A binder for this site on the putative PIN family toxin-antitoxin system toxin component from Poribacteria bacterium faces a chemically mixed surface. Hydrophobic isoleucines lie among acidic side chains and arginines, so it must cover nonpolar atoms while accommodating charges of both signs. The structures and binding effects described here may be plausible, but all are computed and none is measured.

Target sequence: MPLRTCAMRNRSRIYRATLDTNVFLRSLLSLSGINARAVDLWKDESFILVLSDEIIDEITDVLFRPNLMNLGAYTSSDVQTLIELIYEDAIIVESRNDFQLCRDPNDDKFINCAIVGRVHYLTSGDKDFLEDEALKKALYEYGITVLSASDFVAQIEKSIILENDEK

Starting minibinder, 76 residues: MTAKLRKNLRKFKQLYKQAIYELSLNGEVSDETYSKVKNYYEEQLKESKEDREARESLNSLFERLEEKIREVRESQ

Predicted structure:
Amino acid sequence: MPLRTCAMRNRSRIYRATLDTNVFLRSLLSLSGINARAVDLWKDESFILVLSDEIIDEITDVLFRPNLMNLGAYTSSDVQTLIELIYEDAIIVESRNDFQLCRDPNDDKFINCAIVGRVHYLTSGDKDFLEDEALKKALYEYGITVLSASDFVAQIEKSIILENDEK
Amino acid sequence: MTAKLRKNLRKFKQLYKQAIYELSLNGEVSDETYSKVKNYYEEQLKESKEDREARESLNSLFERLEEKIREVRESQ
Repeated sequence: MPLRTCAMRNRSRIYRATLDTNVFLRSLLSLSGINARAVDLWKDESFILVLSDEIIDEITDVLFRPNLMNLGAYTSSDVQTLIELIYEDAIIVESRNDFQLCRDPNDDKFINCAIVGRVHYLTSGDKDFLEDEALKKALYEYGITVLSASDFVAQIEKSIILENDEK
Repeated sequence: MTAKLRKNLRKFKQLYKQAIYELSLNGEVSDETYSKVKNYYEEQLKESKEDREARESLNSLFERLEEKIREVRESQ
């Protein structure tokens, strides 16, 4: 019998991913870091970003916190530009709470978004996420690989290199 | 580019992203989504006859969609 599911995913060459809130925050705090590179890959259309309204609300809430804005690395205008771009260019799926797998229930919105959006990758900067083997195993059954921001960037950049070599 | 044309280009880009998402999920774009993209593209080309930047943006997005469709078909 053919290997329908695995082969079809590999041949799509159009990756889907959910990024956690910390990736967006750190992308604004340091324009030359790995998190900024992940966001730039999205802006370059190297993958499809999938979020939910609940996640966008968290991103907005975190980025407008006075203690973070007072660091001076980004302005309210920078946040507004990012949020507008998200609404223009990201795929926004229904906020669901069908799955409660995270130690911190506030983080369940990310796994629900990733499952509903049928993403390949869920990218997190959270050590608790990255080291939770039971969570990663459960998500892998949905075809979702949990990656650090650096491993995610490496994966997407590898796919770009392979695509260019085939041309 | 006028504010109206800029708003309409944003709408086209949202339709484009929906088409790319369907392509990534299913290996094809549904007839409904493709028709929406194509009809909106053709309508916006008519409305932007005098705006070279708007026309180039529309053409770039539509050609990118067509290219991705071909690439996915060839990879299957």

Binder helix 1 supplies most of the starting interface. Its Arg10, Lys13, Tyr16 and Lys17 face the target's acidic Glu45, Glu88 and Asp89, while Ile20, Tyr21, Leu23, Ser24 and Leu25 meet the target's isoleucines and arginines. Helix 3 adds charged contacts. Each trial is made from, and compared with, the best design so far.

Trial 1 makes the mutation R64E in helix 3, where Arg64 lies against target Glu45 and forms a salt bridge with it. Predicted binding is much weaker, and Arg64 stays. Glu64 puts a negative charge beside Glu45, and binder Tyr16 loses its hydrogen bond to that residue. Replacing attraction with repulsion probably accounts for the loss.

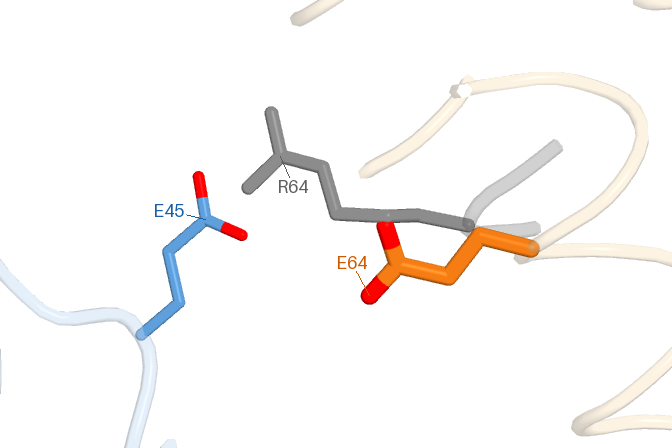
R64E beside target Glu45, with the old side chain in gray, the new one in orange and the target in blue. The close-ups each come from a single predicted structure, whose polar contacts are dashed; the text counts only contacts that most of the models share.

Trial 2, L25A, shortens a helix 1 leucine that rests against target Arg16 and Arg118. The mutation is predicted to impair binding severely and is dropped. Ala25 still touches target Arg16, but its packing against Arg118 gives way to hydrogen bonds from its backbone and from binder Asn26. Target Glu45 also exchanges binder Tyr16 for Lys17 as a partner. A methyl group probably covers too little of the arginines' hydrocarbon stems.

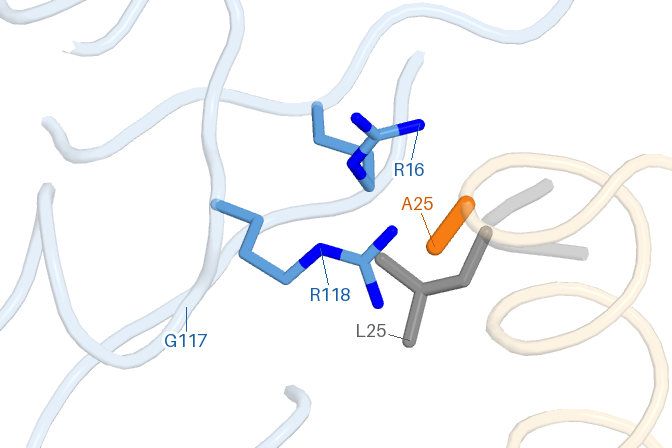
L25A with target Arg16, Gly117 and Arg118.

In trial 3, E71K reverses a helix 3 charge that pairs with target Lys167 but also lies near target Glu163. Predicted affinity is essentially unchanged, so Glu71 remains. Lys71 forms a salt bridge with Glu163 instead, suggesting that one ion pair simply substitutes for another.

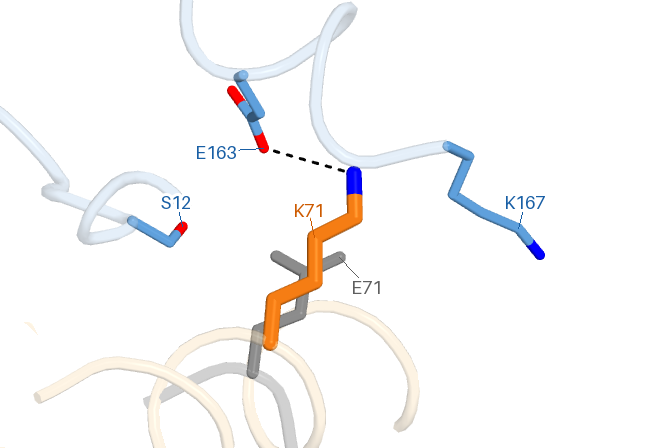
E71K with target Ser12, Glu163 and Lys167.

Trial 4 introduces Q14K in helix 1, where Gln14 only grazes target Tyr87 and Glu88. This is predicted to improve binding, and the variant becomes the best design so far. Lys14 settles against Glu88, while binder Lys17 gains a salt bridge to target Glu45 and binder Tyr21 reaches target Ile48. Added positive charge near an acidic patch may help, although Lys14 itself forms no salt bridge.

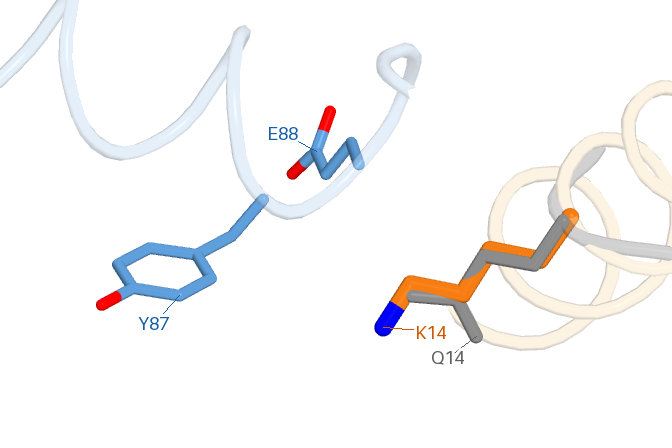
Q14K beside target Tyr87 and Glu88.

Trial 5 combines Y16F, K17E, Y21H and L25K in helix 1. Tyr16 and Lys17 both engage target Glu45, and Lys17 also touches Asp89. Tyr21 lies against target Arg16, Ile48 and Ile91 and hydrogen-bonds to the Gly117 backbone, while Leu25 covers target Arg16 and Arg118. Predicted affinity is far lower, and the set is discarded. The variant cannot be placed reliably on the target. Glutamate near acids, lysine near arginines and a smaller ring at position 21 are all plausible liabilities, but their effects cannot be separated.

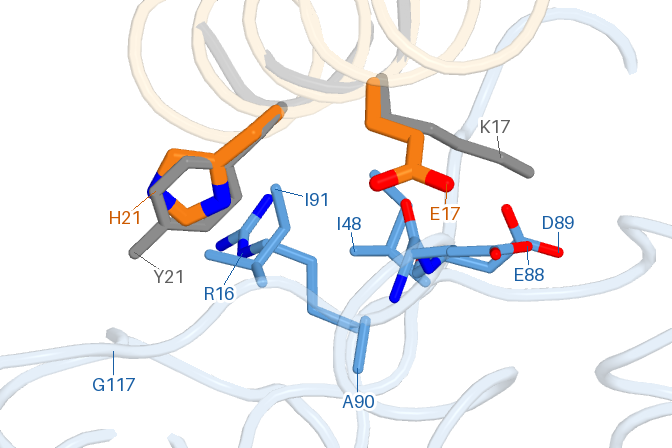
Y21H and K17E overlaid on the earlier design's pose, with target residues including Arg16, Ile48, Asp89, Ile91 and Gly117.

Trial 6, L25Q, puts a polar amide in place of the leucine lying on target Arg16 and Arg118. It is predicted to diminish binding greatly, so leucine is retained. Gln25 keeps contact with Arg118 and hydrogen-bonds to the target Gly117 backbone, and further hydrogen bonds form nearby. However, it leaves target Arg16, and binder Tyr21 leaves target Ile48. As with alanine, extra hydrogen bonds apparently fail to repay the lost packing.

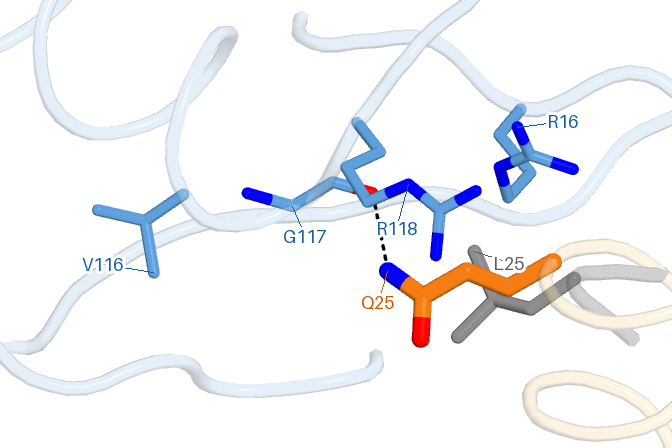
L25Q with target Arg16, Val116, Gly117 and Arg118.

Trial 7 tests S75I near the end of helix 3, where serine makes only glancing contact with target Met8, Arg9 and Ser12. Predicted binding holds about level, and the mutation is not kept. Ile75 leans on Ser12, while binder Tyr21 loses contact with target Ile48. Hydrophobic bulk seems to offer little at this edge.

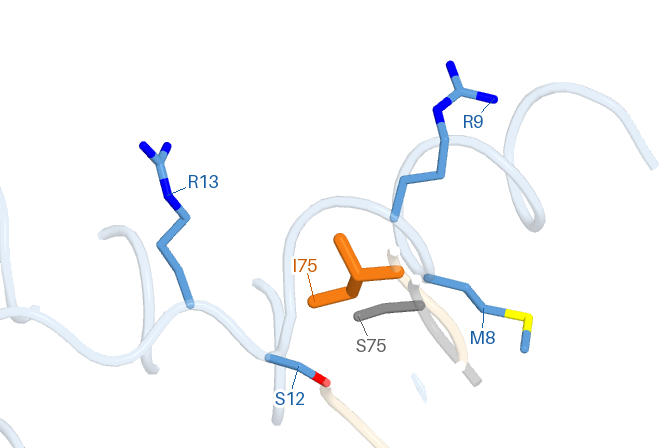
S75I with target Met8, Arg9, Ser12 and Arg13.

Trial 8 brings together K17E, L23I, K68M and S75T. Lys17 pairs with target Glu45 and touches Asp89, Leu23 and the helix 3 residue Lys68 both contact target Ile14, and Ser75 sits at the margin. Predicted binding is far weaker, and none of the mutations is carried forward. No dependable bound arrangement emerges. K17E is shared with trial 5 and could repel the nearby acids, but neither trial isolates it.

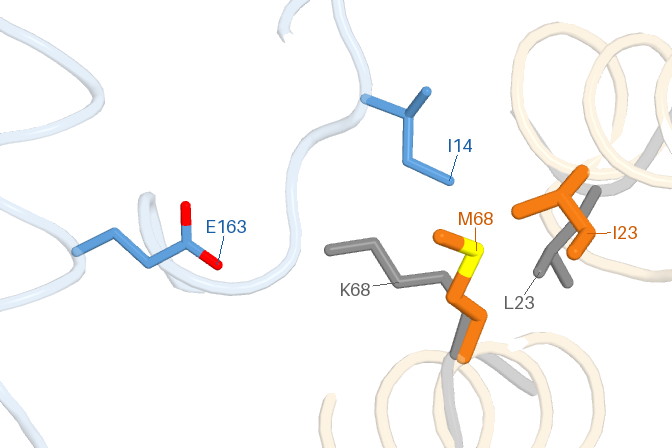
K68M and L23I overlaid on the earlier design's pose, with target Ile14 and Glu163.

Trial 9 makes R10A, K17Y, L23V and V72M. Arg10 and Lys17 form salt bridges with target Glu88 and Glu45, respectively, Leu23 meets target Ile14, and Val72 brushes target Ser12. The combination is predicted to impair binding heavily and is set aside. Its position on the target is too uncertain to assign contacts. Removing positive charges that face acids and shortening a hydrophobic side chain could each contribute.

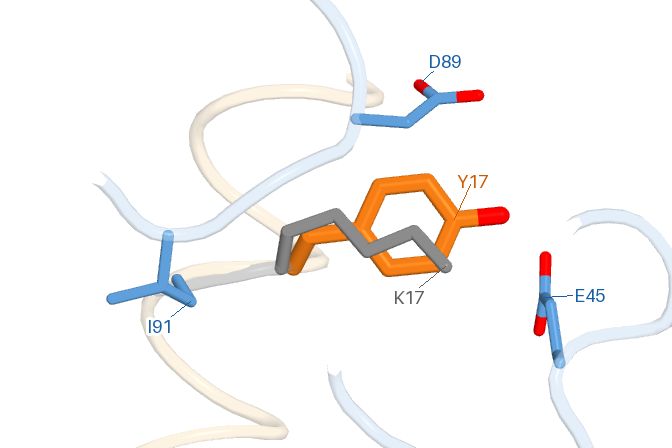
K17Y overlaid on the earlier design's pose, with target Glu45, Asp89 and Ile91.

Trial 10, Y16R, replaces the helix 1 tyrosine that hydrogen-bonds to target Glu45. Predicted affinity is higher, and Y16R joins Q14K in the best design so far. The binder's new Arg16 forms a salt bridge with Glu45. Binder Lys17 gains contact with target Ile91, although binder Lys13 loses its salt bridge to target Asp89. A charged partner probably suits the Glu45 carboxylate better than a neutral hydroxyl does.

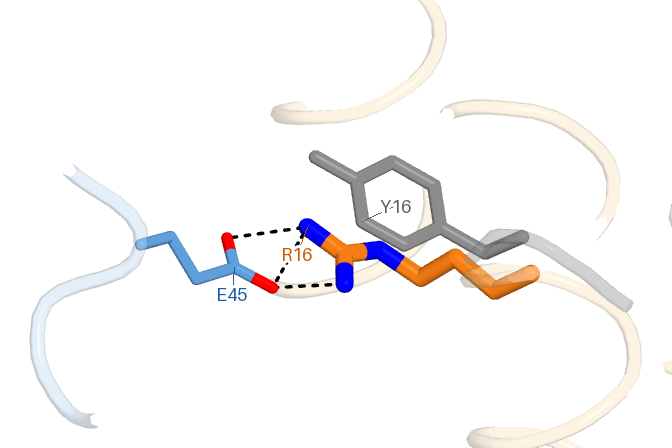
Y16R beside target Glu45.

In trial 11, T2S alters a residue in the binder's N-terminal loop that has no lasting contact with the target. There is no appreciable change in predicted binding, and Thr2 stays. Serine likewise finds no partner, consistent with a conservative change outside the interface.

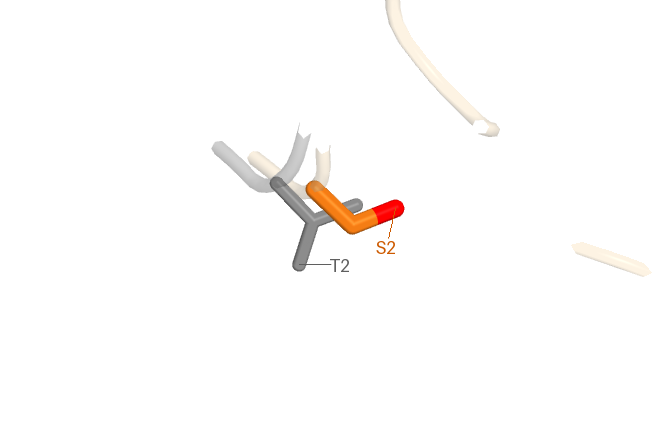
T2S, with no target residue near enough to be drawn.

Trial 12 combines the reversion K14Q with K17M, T33R and E71V. At this stage Lys14 only skims target Tyr87 and Glu88, while Lys17 pairs with target Glu45 and lies against Asp89 and Ile91. Neither Thr33, in helix 2, nor Glu71 touches the target consistently. Together the mutations are predicted to boost binding, and all are carried forward.

Gln14 now rests on target Glu88 and hydrogen-bonds to the Tyr87 backbone. Met17 preserves the contacts with Asp89 and Ile91, and binder Lys68 takes up a salt bridge with Glu45. Arg33 remains unengaged, and Val71 just reaches target Ser12. Methionine may suit the partly nonpolar surroundings once another lysine serves Glu45, but no single mutation can be credited. The value of lysine at position 14 may also depend on its neighbours.

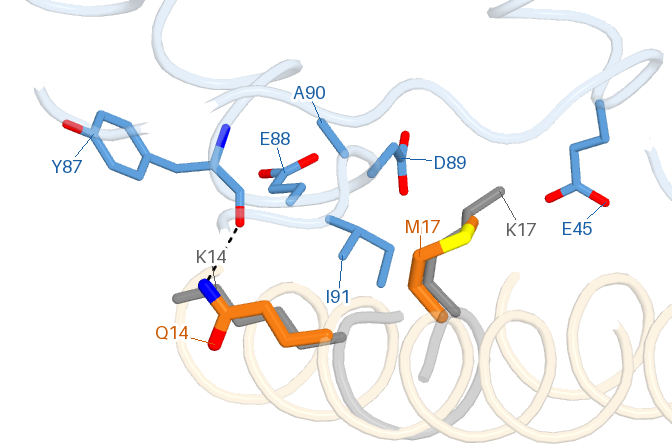
K17M and K14Q with target Glu45 and the stretch from Tyr87 to Ile91.

Trial 13 introduces L25D at the leucine covering target Arg16 and Arg118. Predicted affinity is about the same, and Leu25 is kept. Asp25 forms salt bridges with both arginines, while binder Tyr21 and Ser24 gain hydrogen bonds to target Arg118 and the Ile14 backbone, respectively. Charge pairing apparently compensates for lost packing in a way that neutral alanine and glutamine do not, although those trials use earlier designs.

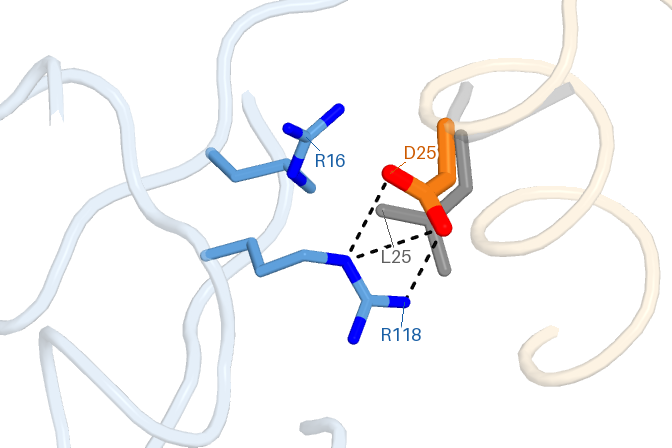
L25D with target Arg16 and Arg118.

Trial 14, I20L, moves the branch point of a helix 1 side chain nestled against target Ile14 and Ile48. The mutation is predicted to diminish binding sharply and is rejected. With no trustworthy model of the bound variant, contacts cannot explain the result. Because the two residues are similar in size and hydrophobicity, a requirement for isoleucine's shape is a reasonable inference.

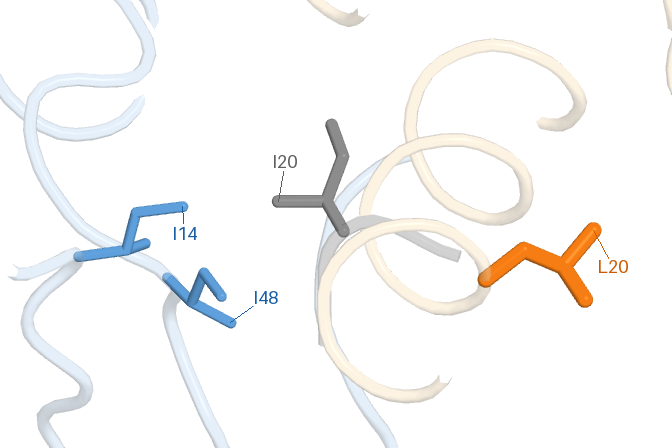
I20L overlaid on the earlier design's pose, with target Ile14 and Ile48.

Trial 15, M17F, places an aromatic ring where methionine lies along target Asp89 and Ile91. Predicted binding is much weaker, so Met17 remains. Phe17 touches target Glu45 and Asp89 but no longer Ile91. Binder Lys13 also loses its hold on target Glu88, and binder Lys68 its packing against Glu45. The rigid ring probably cannot follow the surface as flexible methionine or lysine can.

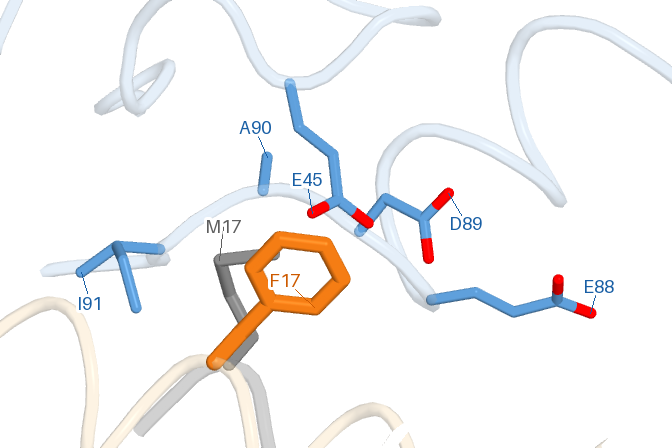
M17F with target Glu45, Glu88, Asp89, Ala90 and Ile91.

Trial 16 makes S75Q, lengthening the helix 3 serine that lightly touches target Met8, Arg9 and Ser12. Predicted affinity scarcely moves, and serine is retained. Gln75 reaches target Arg13, but as with isoleucine, an added contact here appears to count for little.

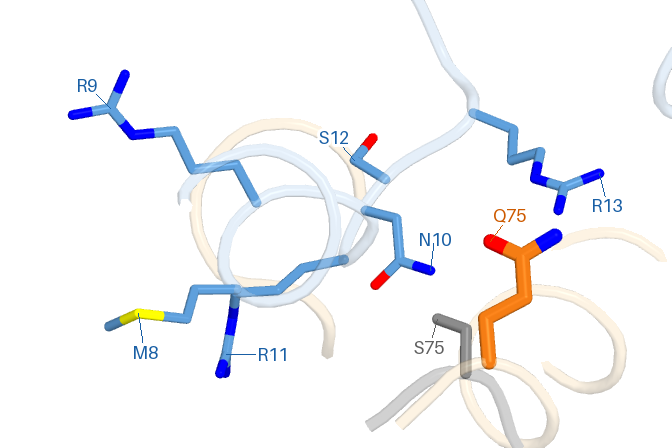
S75Q with target residues Met8 through Arg13.

The best design overall comes from trial 12. It differs from the start by Y16R, K17M, T33R and E71V, position 14 having returned to glutamine. Its predicted binding is far stronger than that of the starting design, and its interface is modelled with confidence.

Final sequence: MTAKLRKNLRKFKQLRMQAIYELSLNGEVSDERYSKVKNYYEEQLKESKEDREARESLNSLFERLEEKIRVVRESQ

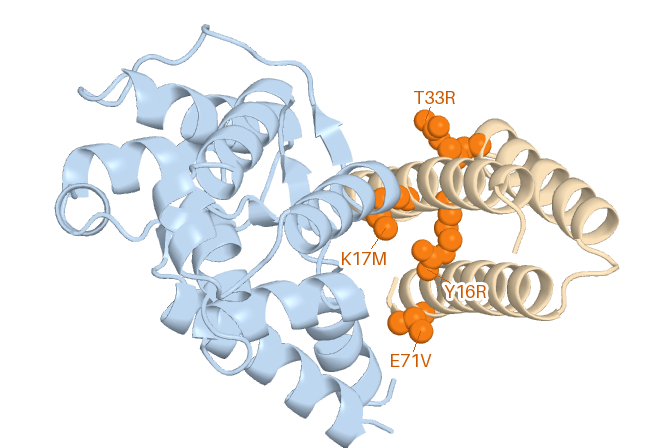
The whole final complex, with the target in pale blue, the binder in pale orange and side chains that differ from the start as orange spheres.

The predictions favor a binder that meets the target's acids with positive charge and its isoleucines with closely fitting nonpolar side chains. Binder Arg16, Arg64 and Lys68 pair with target Glu45, with single mutations supporting arginine at both 16 and 64. Binder Arg10 and Lys13 pair with target Glu88, and Gln14 hydrogen-bonds to the adjacent backbone. Position 20 favors isoleucine against target Ile14 and Ile48, and position 17 a long, flexible side chain that reaches target Ile91. Position 25 does best when it engages both target Arg16 and Arg118, through leucine packing or aspartate salt bridges. Binder Tyr21, Leu23 and Ser24 complete this face, although none is tested alone.

The predictions disfavor an acid at binder position 64, leucine at 20, phenylalanine at 17, and alanine or glutamine at 25. Glutamate at 17 is suspect on the evidence of combined mutations only. The single mutations tried at the outlying positions 2, 71 and 75 leave predicted binding about where it is.